Mutating a minibinder against a DUF5655 domain-containing protein

The target is a DUF5655 domain-containing protein: MSNWREKLRSMVEESSQSRSEQLAAQERVEKRREEIRQFIQDPVLPAFEDIKEELEKYGRVVEITPGKYKARLVVYLNDAEEFSYVIRGDAAHHMSFAWPVIRPGEEDNEVARAEIQRPGGLKRAFRLEEFTREGIIEDFLAGYKNWVQ

The starting binder has 64 residues: GITPKELREILEEIFSVEKEAMFADFLRKYGGRASALQIKLYYDDLEYYYDNRVENITMEVFSQ

The binder's second helix runs from a target helix bearing Q26, E30 and R33, past the target's basic K70, R72 and R88, to its Q117, R118 and P119. Both binder helices touch a hydrophobic target loop spanning M95 to P100. All structures and outcomes here are computed predictions, not measurements, and real binding may differ. Each candidate carries mutations in the binder and is compared with the parent, the best design so far.

Do K5D, R8Y, A34L and M59N together tend to improve or spoil predicted binding? They spoil it badly, leaving no reliable pose. In the parent, binder K5 and R8 form salt bridges with target E63 and E81, while A34 touches target W99 and M59 lies against target Q117 to P119. Losing both charge pairs may contribute, but no mutation is tested alone.

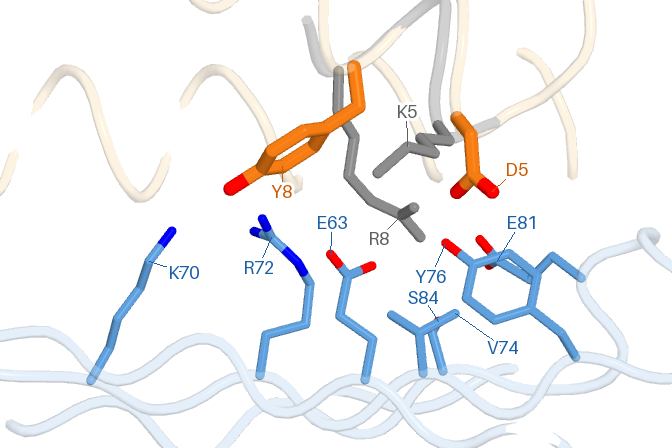
R8Y and K5D on the parent's pose near target E63, R72 and E81, with old side chains gray, new ones orange and target residues blue. Dashes in these pictures mark polar contacts in a single prediction; the text counts only contacts that most of the models share.

In which direction do M22L, N56D and M59F push modelled binding? Upward, and this candidate becomes the parent. Binder D56 keeps the hydrogen bond to target Q117 and trades one to K123 for a salt bridge with R88. Binder F59 covers the same residues as the methionine, while L22 gives up contact with target F97. An acid plausibly suits this basic patch, though the mutations share the credit.

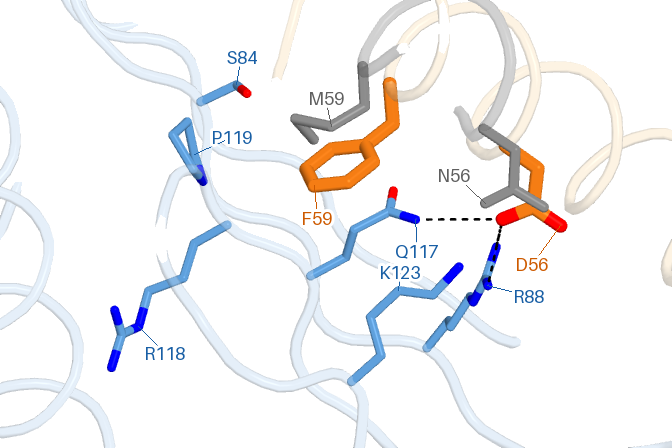
M59F and N56D beside target R88, Q117, R118 and P119.

Do L41I, E47L and E55D compromise predicted binding relative to the parent? Yes, severely, and the binder cannot be placed with confidence. The parent's L41 touches target Q26 and R33, its E47 pairs with target K68, and its E55 with target K70 and R72. Altered shape, lost charge or shorter reach could each be responsible.

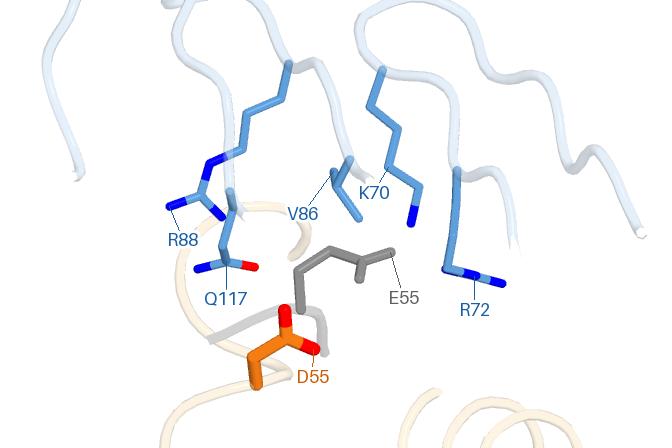
E55D on the parent's pose, near target K70, R72 and R88.

Is the candidate with D45T, Y48K, E55I and D56Y a predicted improvement? No, it is a large step backward, with no dependable pose. It removes the acids that pair with target R33, K70, R72 and R88, and replaces a tyrosine lying against target Y69 with a positive lysine. That is probably a poor match for so basic a surface.

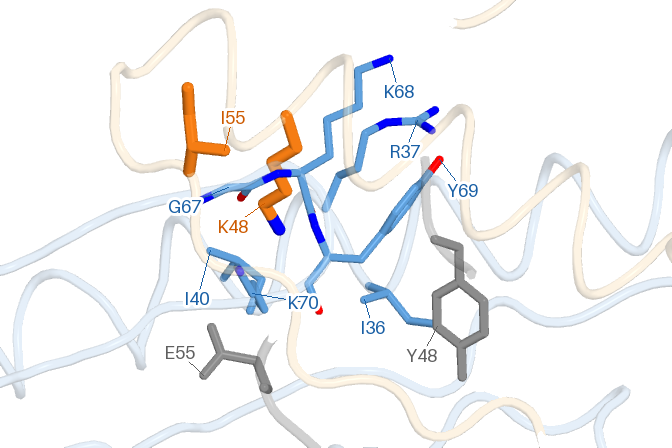
Y48K and E55I on the parent's pose, with target K68, Y69 and K70.

Is computed binding better after Q38Y and N52D, or not? It is much worse, and the binder's position becomes uncertain. The parent's Q38 only grazes target Q26, and its N52 rests against target R88. An acid beside arginine looks reasonable, so these contacts do not explain the loss.

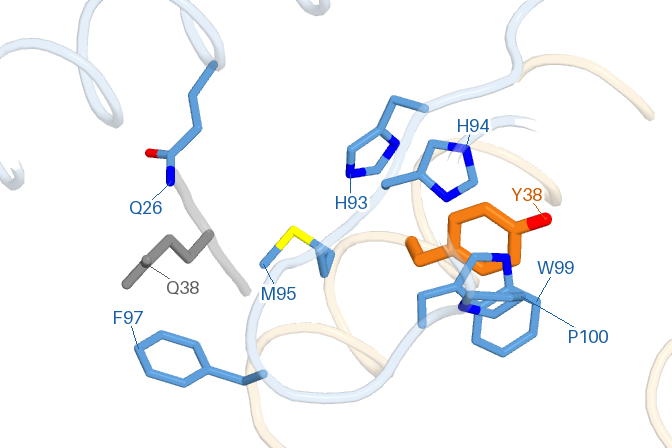
Q38Y on the parent's pose, with target Q26, F97 and W99.

Which way are E12P, L46T and N52K predicted to shift affinity? Sharply downward, without a settled pose. Binder E12 and L46 make little or no target contact in the parent. However, proline may disrupt the first helix, and lysine at binder position 52 would bring positive charge up to target R88.

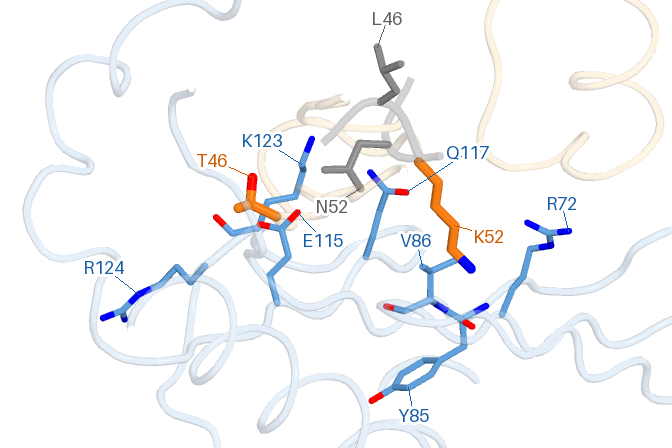
L46T and N52K on the parent's pose, with target R72, V86 and Q117.

Does E55D alone tend to improve or spoil predicted binding? It improves it and is carried forward. The shorter acid keeps the salt bridges with target K70 and R72, though it no longer packs against them or V86. Binder D51 gains a backbone hydrogen bond with target K70, while Y48 loses its bond to target D90. Aspartate may let the helix sit more comfortably. The earlier loss involving E55D therefore probably arises from L41I, E47L or the combination.

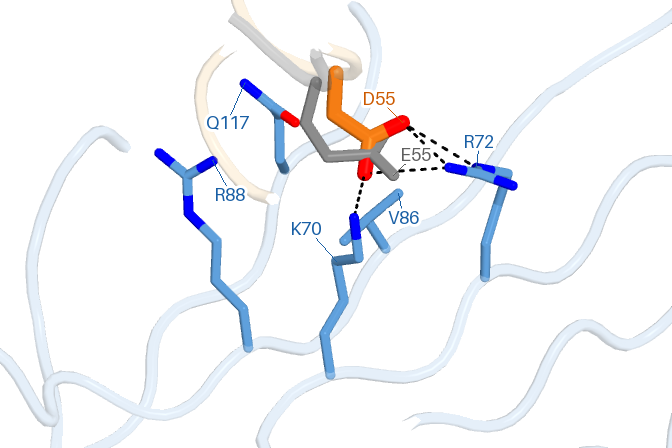
E55D beside target K70, R72 and V86.

In which direction do L41S, L46D, Y49F and D56M push expected binding? Far downward, with no trustworthy placement. The parent's L41 meets target Q26, its L46 and Y49 lie against target F97, and its D56 pairs with target R88. Putting polar groups at packing positions while removing a paired acid probably mismatches both kinds of surface.

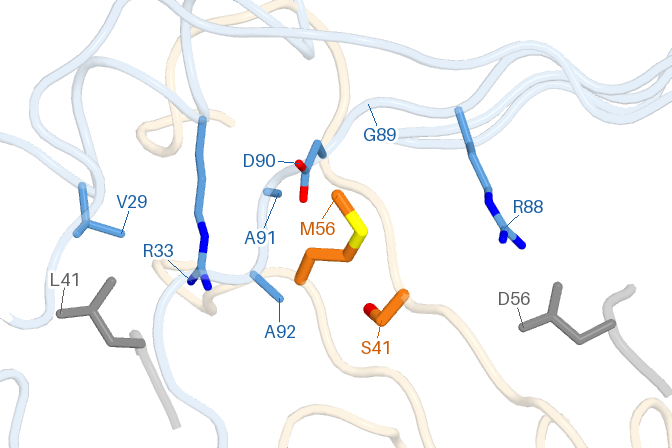
L41S and D56M on the parent's pose, with target V29, R33 and R88.

Do S16K and Y48I compromise modelled binding? No, they improve it, and both enter the parent. Binder position 16 has no lasting target contact before or after. Binder I48 loses tyrosine's hydrogen bonds to the target backbone, but still packs against target Y69 and A91 and adds A92. Elsewhere, binder N52 gains a backbone hydrogen bond with target R88, and the salt bridges to target K68 disappear. Compact hydrophobic packing seems sufficient at position 48.

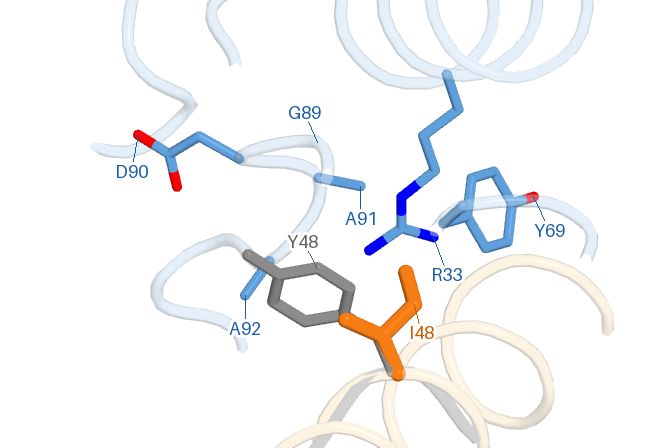
Y48I beside target Y69, A91 and A92.

Is the F26Y candidate a predicted improvement over the parent? No, it is about on par and is not kept. Binder F26 rests on target P100, whereas tyrosine merely brushes F97. Binder Y30 and Y42 also lose contacts with that loop, while D45 gains a hydrogen bond to the backbone of target H93. The added hydroxyl appears to rearrange contacts without net benefit.

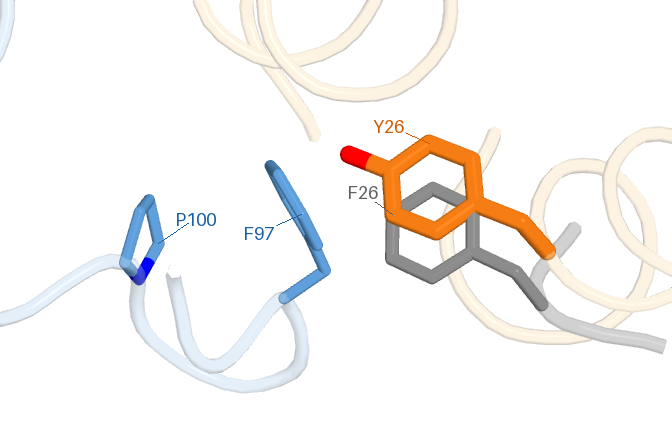
F26Y beside target F97 and P100.

Is expected binding better after K5L, N52L and D55N, or not? It is far worse, and no clear pose emerges. The parent's K5 scarcely reaches the target, but its N52 contacts target R88 and its D55 pairs with target K70 and R72. Asparagine keeps aspartate's size without its charge, making D55N a plausible but unproven cause.

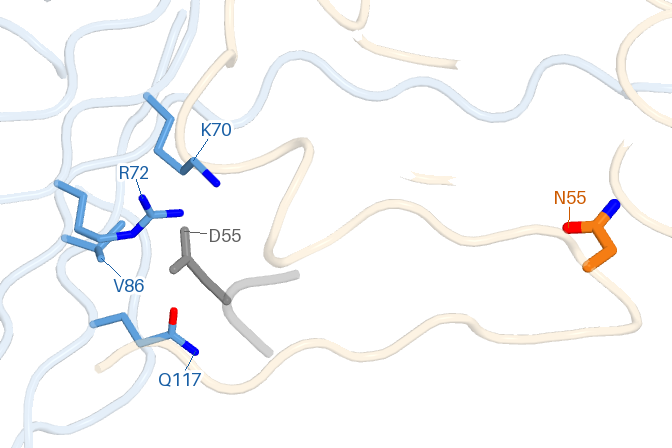
D55N on the parent's pose, near target K70 and R72.

Which way are R8L, L46I and F59L predicted to shift affinity? Steeply downward, leaving the pose unresolved. Binder R8 sits near the like-charged target R72, but also makes a salt bridge with target E81 that leucine cannot. The other mutations reshape side chains lying against target F97 and Q117 to P119, so poorer packing may contribute too.

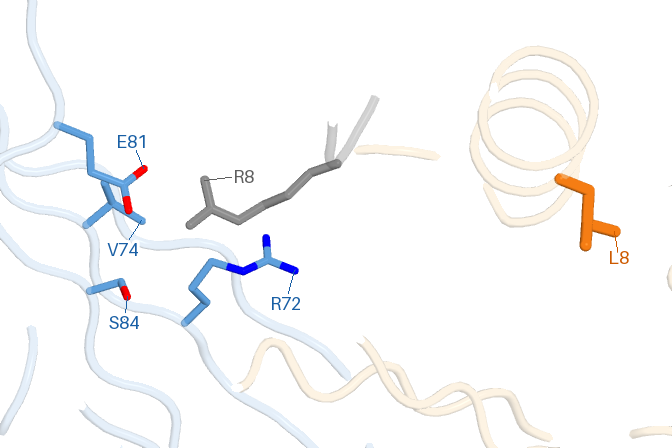
R8L on the parent's pose, near target R72 and E81.

Do E18I, D25E, Q38L and D44E tend to improve or spoil computed binding? They improve it, giving a new parent. Binder positions 18 and 25 still make no stable target contact. Binder L38 packs against target Q26, which glutamine only skims. Binder E44 remains near the acidic target E30, but gains a salt bridge with target R33 and both packs against and hydrogen bonds to Y69. Binder L41 also gains packing with target E30 and R33. Glutamate's longer reach and leucine's packing may both help, though neither is isolated.

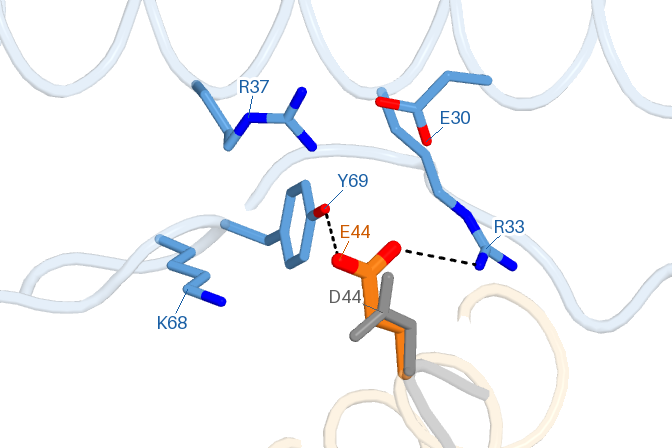
D44E beside target E30, R33 and Y69.

In which direction do L41I and E44Y push predicted binding? Strongly downward, with no convincing pose. Tyrosine cannot keep binder E44's salt bridge with target R33. Isoleucine branches nearer the backbone than leucine and may fit poorly against target Q26, E30 and R33. This second large loss involving L41I is suggestive, but again it has company.

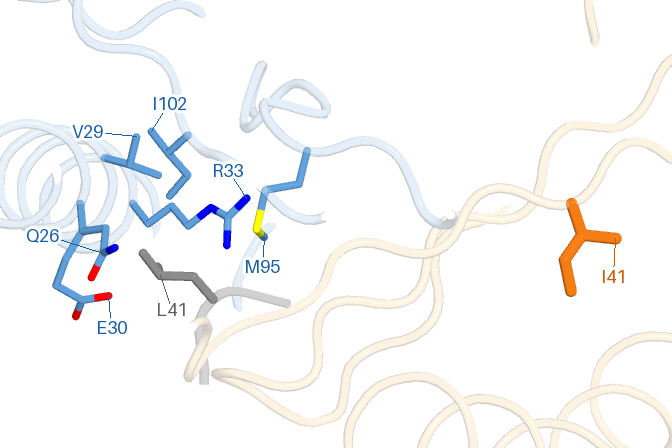
L41I on the parent's pose, near target Q26, E30 and R33.

Do E44A, D51Y and D56I compromise expected binding? Yes, greatly, and the binder's placement is unreliable. The parent's E44 pairs with target R33, its D51 has a backbone hydrogen bond with target K70, and its D56 pairs with target R88 and K123. Removing these acids together probably costs much of the charge attraction.

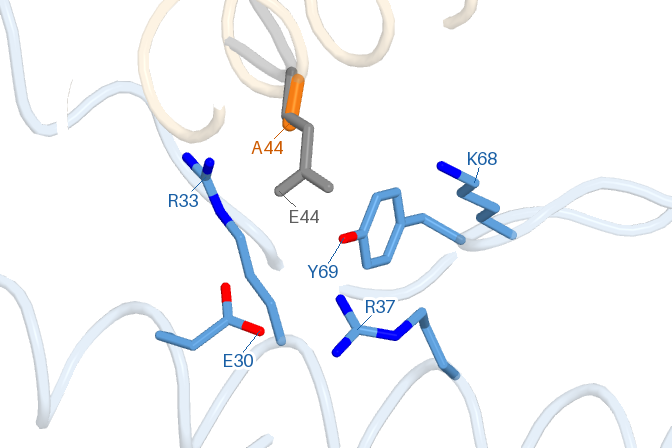
E44A on the parent's pose, near target R33 and Y69.

Is the candidate with E12A and Y43K a modelled improvement? No, it roughly matches the parent, which stays. Alanine loses only a glancing contact with target R72, and binder position 43 has no consistent target contact with either side chain. Their small part in the interface likely explains the tolerance.

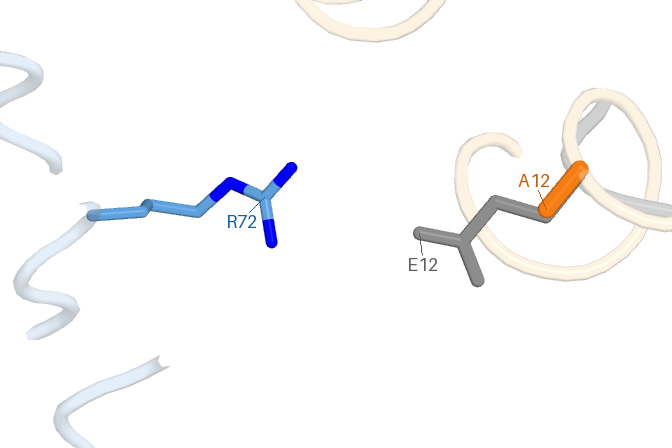
E12A beside target R72.

Is predicted binding better after S35I, L37I and D56A, or not? It is much worse, with no well-defined pose. The parent's S35 grazes target Q26, and its L37 packs against target Q26, E27 and E30, where isoleucine may fit differently. Alanine also cannot make binder D56's bonds to target R88, Q117 and K123. Either region could account for the drop.

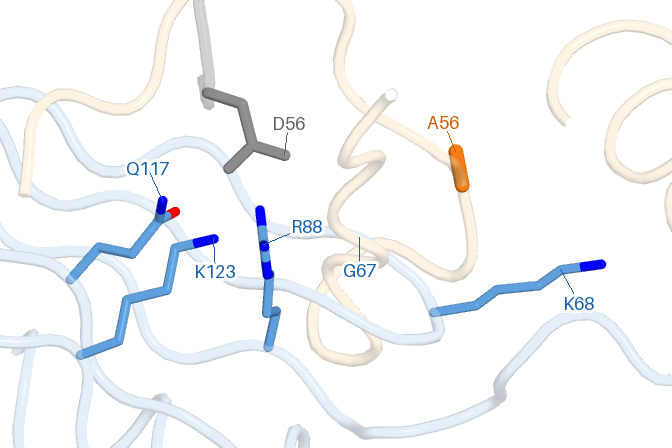
D56A on the parent's pose, with target R88, Q117 and K123.

The best design carries S16K, E18I, M22L, D25E, Q38L, D44E, Y48I, E55D, N56D and M59F. It has a confidently modelled interface and is predicted to bind far better than the start: GITPKELREILEEIFKVIKEALFAEFLRKYGGRASALLIKLYYEDLEIYYDNRVDDITFEVFSQ

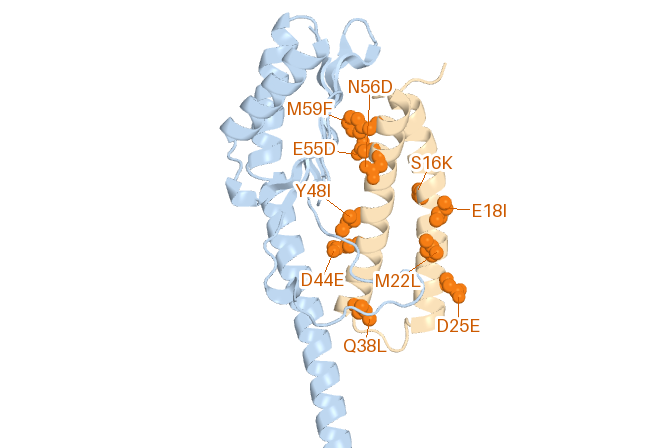
The final complex, with the target pale blue, the binder pale orange and side chains that differ from the start as orange spheres.

What does this target want from a binder? The predictions favor acids along the second helix: E44 and D45 facing target R33, D55 facing target K70 and R72, and D56 facing target R88, Q117 and K123. Length seems to matter as well as charge, although aspartate over glutamate at 55 is the only gain shown in isolation.

They also favor hydrophobic packing around these acids: binder L37, L38 and L41 against the target's Q26 helix, I48 against target Y69 and A91, Y42, L46 and Y49 against target F97, and F59 against target Q117 to P119. The best design retains binder R8 opposite target E81 and N52 beside target R88, while positions 12, 26 and 43 tolerate the mutations tried.

The predictions argue against removing the paired acids or replacing binder L41, L46 or N52, even with a similar side chain. Those changes appear only alongside others, so the warning is firm for the combinations and tentative for each position.